Editing a nanobody against a SUKH-4 family immunity protein

The target is a SUKH-4 family immunity protein from Actinomycetes: MESDDAIERALTPLRPITYAKIPVEGRWRKPPFPDHLLDGRTVAVVCEDSGISLLGVDRDGGEVLIVGADEGPRPVNRSAALLVACAEVFRKARREAKRAEDDDEELEAIAARTLAAFAEIDPHAVRDENQVWSVAAEELGYGL

The starting nanobody, numbered sequentially along its chain, is: EVQLVESGGGLVQAGGSLRLSCVASGIGYNLDYMAWYRQPPGNERDWVATIVLDIEIYADSVKGRFTVSRDNAKNTLYLQMNSLEPEDTATYYCWDALKDIWGQGTLVTVSS

Predicted complex (target, then binder):
């Protein structure tokens, strides 16, 4: 069972959390995290875009999920620790993309390297082209 | 039963170095998701460093002075602490982020 303290300890390296670190919309919460029930799962809400989506941590097993208004939960990472690892890769990749400016060839290389790094860290996070980290990596190729 | 045991703490002069060890009990222990915390006397635990797979992340107060690493053959996590300052005085704990398990701590005292 993932406690509020364990979730917060895992997220601590990224605090304060911004779009540049984890590219999801909403307000990032501090403990206590409200629970959200999904198909018999209890999910701690760590970020919420009111009426649109939430990002949560499954209290049984620690999976990170995103839930939209019109669909069931979709995986983000197998754990909060892996979310943090991907966020650190993404932060560094964003700095590289910013330095590359309008160099389309370098931007595409950054996107490809970043997607590969995500897959190496957590294949679960990038199985589908529409997942948070898959989209984040692709968008680096378009420039910041 | 899985345990984490820190060692290597002690008294050191400002500017000195120490290497802390955190030994995990259990065959094939997974050290991929580990962190160091410290608790200064009379204060709450503060985050020091995190290692997730090959990704190292440090608190601003220790960047460039401390290095986290692991030796999987020995089931051991390390914290190399250089250029120690009196403000680094604390009990240091290793934490397994996956299992939510703490060690019992090792005291580091940095004298001026």
């Amino acid at each position: 069972m993932e406690s509020d303290d364990a979730i917060e300890r895992a997220l601590t390296p990224l605090r304060p959390i911004t779009y540049a670190k984890i590219p999801v919309e909403g307000r990032w919460r501090k403990p206590p995290f409200p629970d959200h029930l999904l198909d018999g799962r209890t999910v701690a809400v760590v970020c919420e875009d009111s009426g649109i989506s939430l990002l949560g941590v499954d209290r049984d097993g620690g999976e990170v999920l995103i839930v939209g208004a019109d669909e069931g939960p979709r995986p983000v990472n197998r754990s909060a620790a892996l979310l943090v690892a991907c966020a650190e890769v993404f932060r560094k990749a964003r700095r590289e993309a910013k330095r590359a400016e309008d160099d389309d060839e370098e931007l595409e290389a950054i996107a490809a390297r970043t997607l590969a790094a995500f897959a190496e860290i957590d294949p679960h996070a990038v199985r589908d082209e529409n997942q948070v980290w898959s989209v984040a990596a692709e968008e680096l190729g378009y420039g910041l | 039963e899985v345990q984490l045991v820190e060692s290597g703490g002690g008294l050191v002069q400002a500017g000195g170095s120490l290497r802390l060890s955190c030994v995990a009990s259990g065959i094939g222990y997974n050290l991929d998701y580990m962190a160091w915390y410290r608790q200064p006397p009379g204060n709450e635990r503060d985050w020091v460093a995190t290692i997730v797979l090959d990704i190292e992340i440090y608190a601003d107060s220790v960047k460039g002075r401390f290095t986290v690493s692991r030796d999987n053959a020995k089931n051991t996590l390390y914290l190399q602490m250089n250029s120690l300052e009196p403000e680094d005085t604390a009990t240091y704990y290793c934490w397994d982020a996956l299992k939510d398990i703490w060690g019992q701590g090792t005291l580091v005292t940095v004298s001026s």

All structures here are predicted, and every effect on binding is computed from them rather than measured.

1. The first candidate combines Y33->F in the binder's CDR1 with E56->L in CDR2. With these edits, it is predicted to outperform the starting design, and it becomes the incumbent, the design on which further edits are made. Binder F33 rests against target A81 and L82 just as the tyrosine does, so the hydroxyl seems dispensable. Binder position 56 trades a negative charge for a hydrophobic side chain but has no consistent target contact in either form. The contacts do not explain the gain, and this candidate cannot tell us which edit supplies it.

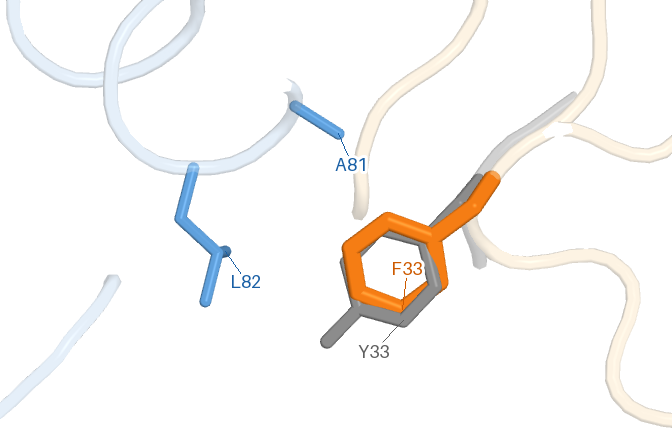
Y33->F beside target A81 and L82, with the old side chain in gray, the new one in orange and the target's residues in blue. Only one of the repeated predictions is pictured each time, with dashes for its possible hydrogen bonds; the text counts only contacts that most of the models share.

2. The pair I57->N in CDR2 and W95->Y in CDR3 appears highly detrimental to predicted binding, and the incumbent stays. In the incumbent, I57 lies against target P13 and E88, and W95 against target R9. The candidate cannot be placed reliably on the target, so its contacts are unknown. Asparagine is a polar replacement beside a nonpolar proline ring, and tyrosine offers arginine a smaller aromatic face than tryptophan does. Either edit, or both, could be responsible.

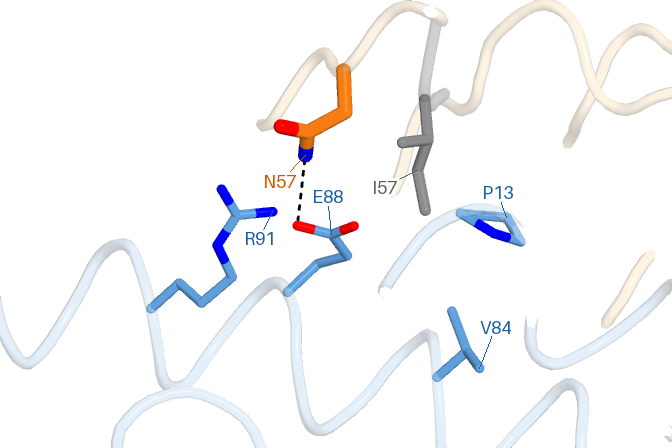
I57->N, shown with target P13, V84, E88 and R91.

3. For L98->E in CDR3, the computed effect on binding is favorable, and the edit joins the incumbent. Neither the leucine nor the glutamate keeps a regular contact with the target, so the contacts offer no explanation. Glutamate generally suits water better than leucine does and might influence how the loop sits, but that is conjecture.

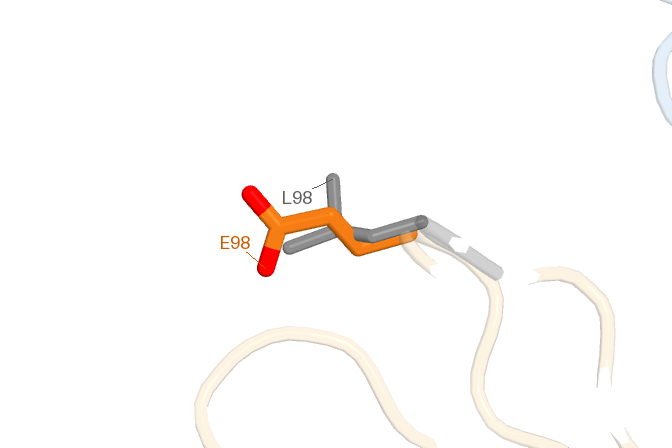
L98->E on the binder, with no target residue near enough to be drawn.

4. With I57->K and W95->A together, the predicted affinity for the target falls steeply, and neither edit is kept. No dependable binding arrangement emerges. Lysine might look like a partner for target E88, but binder I57 also covers target P13, where a charge has little to offer. Meanwhile, alanine removes the whole ring system that binder W95 lays against target R9. Lost packing is a plausible cause, though the two positions again change together and cannot be judged separately.

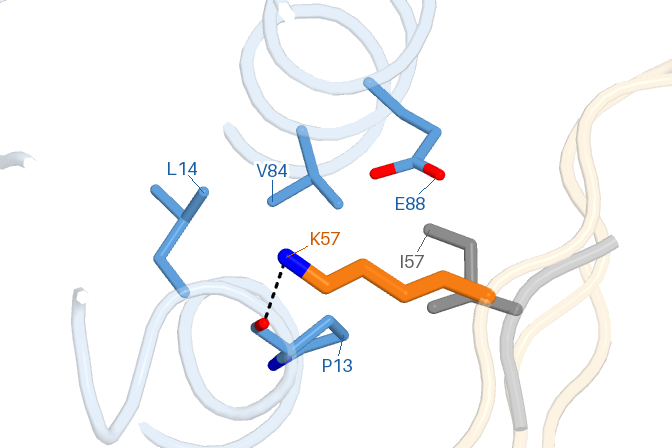
I57->K, shown with target P13, L14, V84 and E88.

5. The candidate carrying V52->L and I55->K, modelled against the target, shows a large loss in affinity and is set aside. In the incumbent, both CDR2 residues meet a target helix, V52 at A81 and A85, and I55 at A85 and E88. The candidate's own placement is uncertain. Alanines allow a close approach, so the longer leucine may crowd the helix, while lysine may bring charge onto a partly nonpolar patch. Neither explanation is tested alone here.

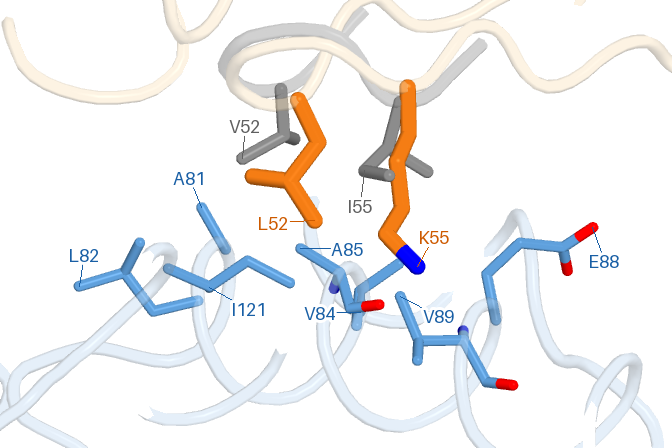
V52->L and I55->K laid onto the earlier design's pose, with target residues including A81, A85, E88 and I121.

6. If I55->N and I57->Y are both made, the incumbent is expected to remain by far the better binder, so it is retained. Its isoleucines both touch target E88, with I55 also on target A85 and I57 on target P13. The prediction settles on no trustworthy complex for the candidate. A polar amide at 55 and a bulky ring at 57 could each disturb this aliphatic packing.

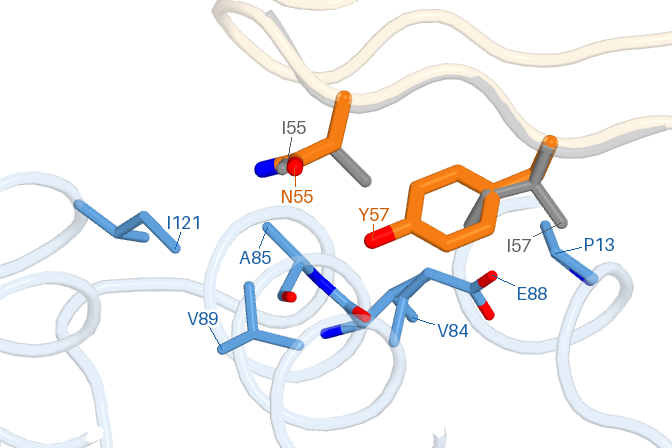
I55->N and I57->Y laid onto the earlier design's pose, with target residues including P13, V84, A85 and E88.

7. On its own, I55->R appears severely detrimental to modelled binding and is not carried forward. Binder I55 sits against target A85 and E88, whereas the arginine candidate has no reliable pose in which to look for a salt bridge. This time the loss belongs to one position. A nearby glutamate does not necessarily call for a positive charge: the isoleucine probably uses the nonpolar stem of target E88, in a space ill suited to a long, charged side chain.

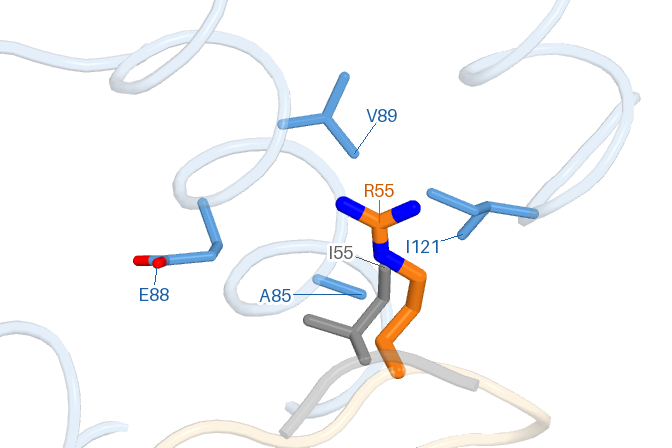
I55->R, shown with target A85, E88, V89 and I121.

8. The prediction for A97->I in CDR3 gives its effect on binding as favorable, and this candidate becomes the incumbent. Binder A97 has no lasting contact with the target, while I97 just brushes target A10 and A81. The larger hydrophobic side chain may fill a little empty space beside these alanines. The contact is so light, however, that it may explain only part of the gain.

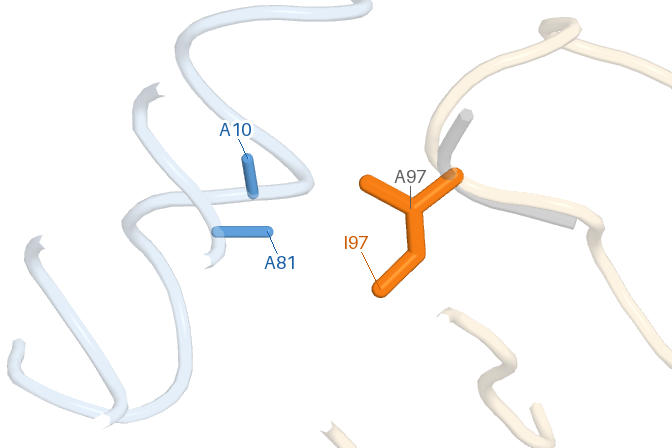
A97->I, shown with target A10 and A81.

9. With I55->V, the binder's computed affinity stays about where it was, and the incumbent keeps isoleucine. In the current incumbent, I55 reaches target I121 as well as A85 and E88. Valine, one carbon smaller, holds on to A85 and E88 but no longer reaches I121. A compact, branched hydrophobic side chain therefore seems sufficient, with the extra reach adding little.

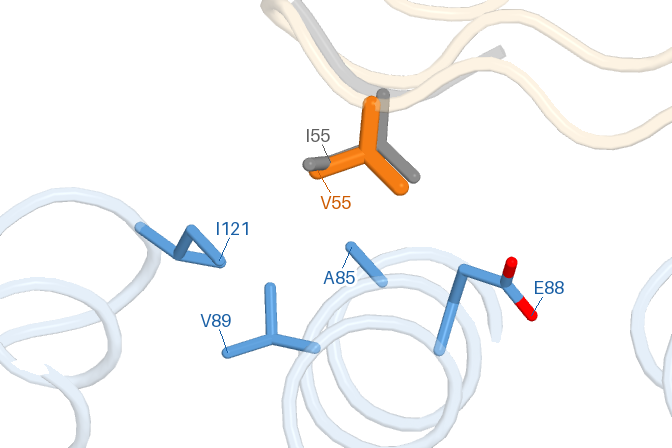
I55->V, shown with target A85, E88, V89 and I121.

10. Candidate I57->L, assessed against the target, shows essentially no change in predicted affinity, so I57 stays. Leucine preserves the isoleucine's contacts with target P13 and E88 and adds target V84. The position evidently accepts a differently branched side chain of the same size and chemistry. Notice that an added contact need not make a better design.

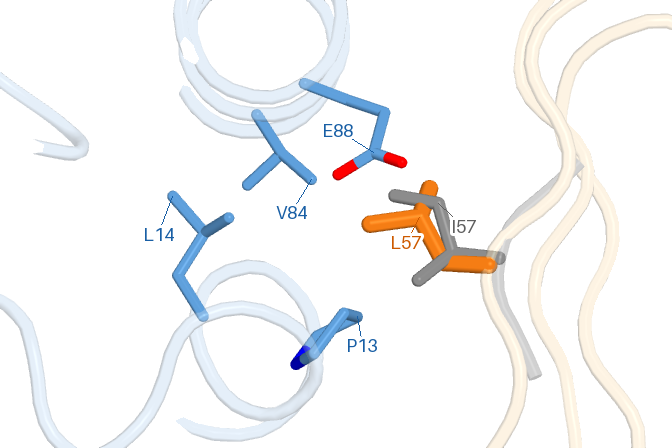
I57->L, shown with target P13, L14, V84 and E88.

11. If F33->Y restores the original tyrosine, the candidate is predicted roughly to match the incumbent as a binder, and F33 is retained. The phenylalanine lies against target A81 and L82, while the tyrosine here keeps only L82. Either ring seems to serve. This suggests that E56->L supplies the gain in the first candidate, although the binder has since changed at positions 97 and 98, which makes the comparison indirect.

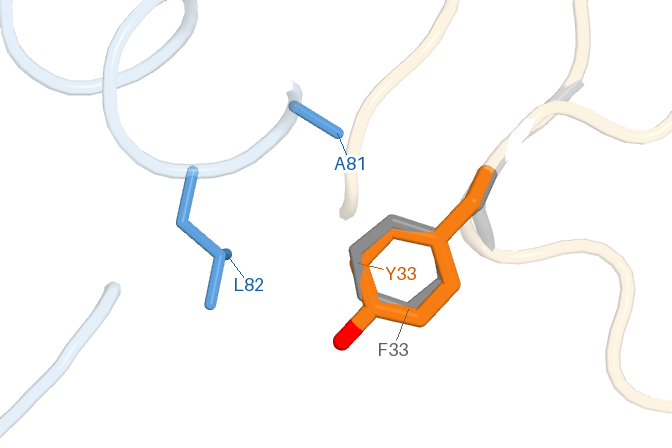
F33->Y, shown with target A81 and L82.

12. The edit I55->M appears detrimental to predicted binding, and the incumbent stands. Methionine still meets target A85 and E88, but it touches target V89 in place of I121. Hydrophobic character alone is thus apparently not enough. Isoleucine and valine both branch next to the backbone, and their compact shape may fit this spot better than a long, flexible chain.

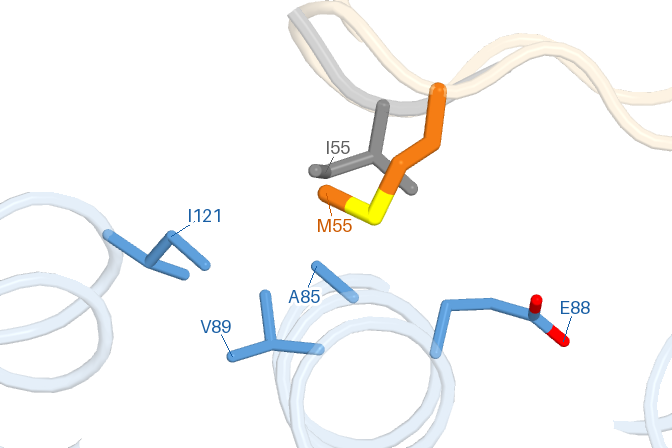
I55->M, shown with target A85, E88, V89 and I121.

13. For I55->W, the modelled effect on binding is strongly unfavorable, and the edit is dropped. The isoleucine's packing against target A85, E88 and I121 disappears, and the tryptophan only grazes target A117. The whole binder shifts, and its framework residue Y37 loses a hydrogen bond to the backbone of target R9. The ring system is probably too large for the original site, which shows how one side chain can disturb contacts elsewhere in an interface.

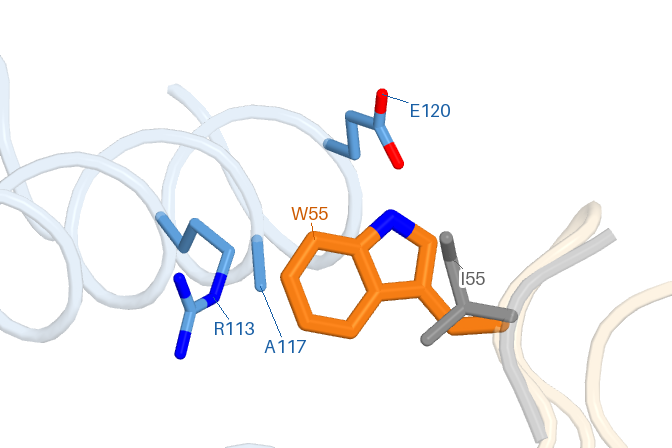
I55->W with the old binder laid onto the new pose, shown with target R113, A117 and E120.

14. With V52->P, the expected affinity falls sharply, so the incumbent keeps valine. Binder V52 touches target A81 and A85, whereas proline retains only A85. That lost contact may not account for so large an effect. Proline also restricts the backbone and removes its amide hydrogen, which could unsettle the CDR2 segment that presents binder L53, I55 and I57.

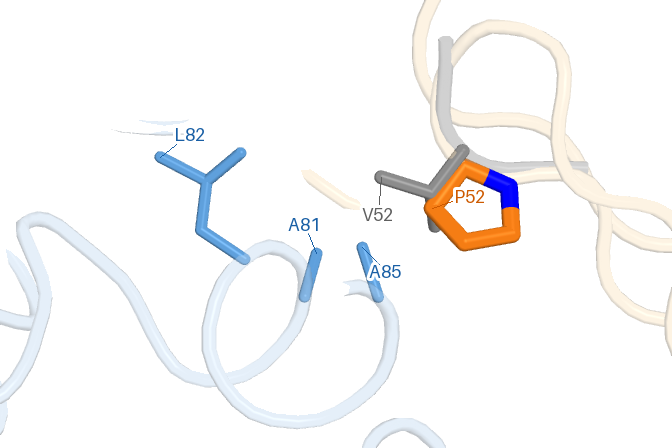
V52->P, shown with target A81, L82 and A85.

15. Candidate T50->L, modelled against the target, shows a large loss in affinity and is not adopted. In the incumbent's CDR2, T50 sits against target P13, which binder W47 and I57 also touch. With leucine, no convincing complex is predicted. A reasonable inference is that the space around this proline is too tight for a larger side chain, though the loss of threonine's hydroxyl may also matter.

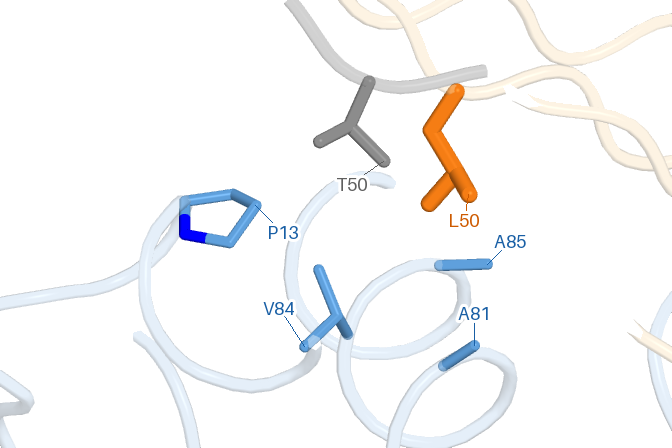
T50->L, shown with target P13, A81, V84 and A85.

The best design overall is candidate 8, which carries Y33->F, E56->L, A97->I and L98->E. It is predicted to bind far better than the starting design, and its interface is modelled with confidence.

Its sequence is: EVQLVESGGGLVQAGGSLRLSCVASGIGYNLDFMAWYRQPPGNERDWVATIVLDILIYADSVKGRFTVSRDNAKNTLYLQMNSLEPEDTATYYCWDIEKDIWGQGTLVTVSS

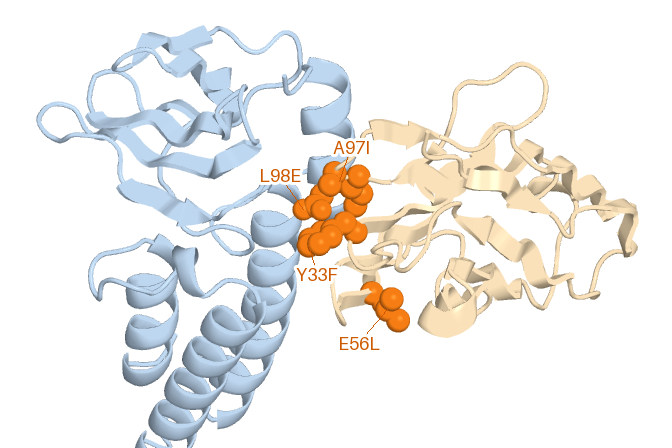
The whole final complex, with the target in pale blue, the binder in pale orange and the side chains that differ from the start as orange spheres.

Against this target, the predictions favor compact, mostly hydrophobic CDR2 side chains on the helical surface formed by target P13, A81, A85, E88 and I121. Binder position 55 does best with isoleucine or valine, and position 57 accepts isoleucine or leucine. Binder T50 and V52 are best kept, while L53, which is never varied, covers target I121. In CDR1, either phenylalanine or tyrosine at 33 suits target L82.

The rest of the modelled interface centres on target R9, which receives a backbone hydrogen bond from binder Y37, a salt bridge from binder D100, and aromatic packing from binder Y37, W95 and W102. Nearby, binder W47 covers target T12 and P13. Of these binder residues only W95 is edited, and never alone, so the case for keeping them rests mainly on their contacts. The predicted gains appear to come from the margins of the binder's interface: isoleucine at 97, glutamate at 98 and probably leucine at 56.

The predictions argue against arginine, tryptophan and, less strongly, methionine at binder position 55, as well as proline at 52 and leucine at 50. They also disfavor every tested pair of edits that puts a polar or charged residue at 55 or 57, although each edit's share in those losses is unknown.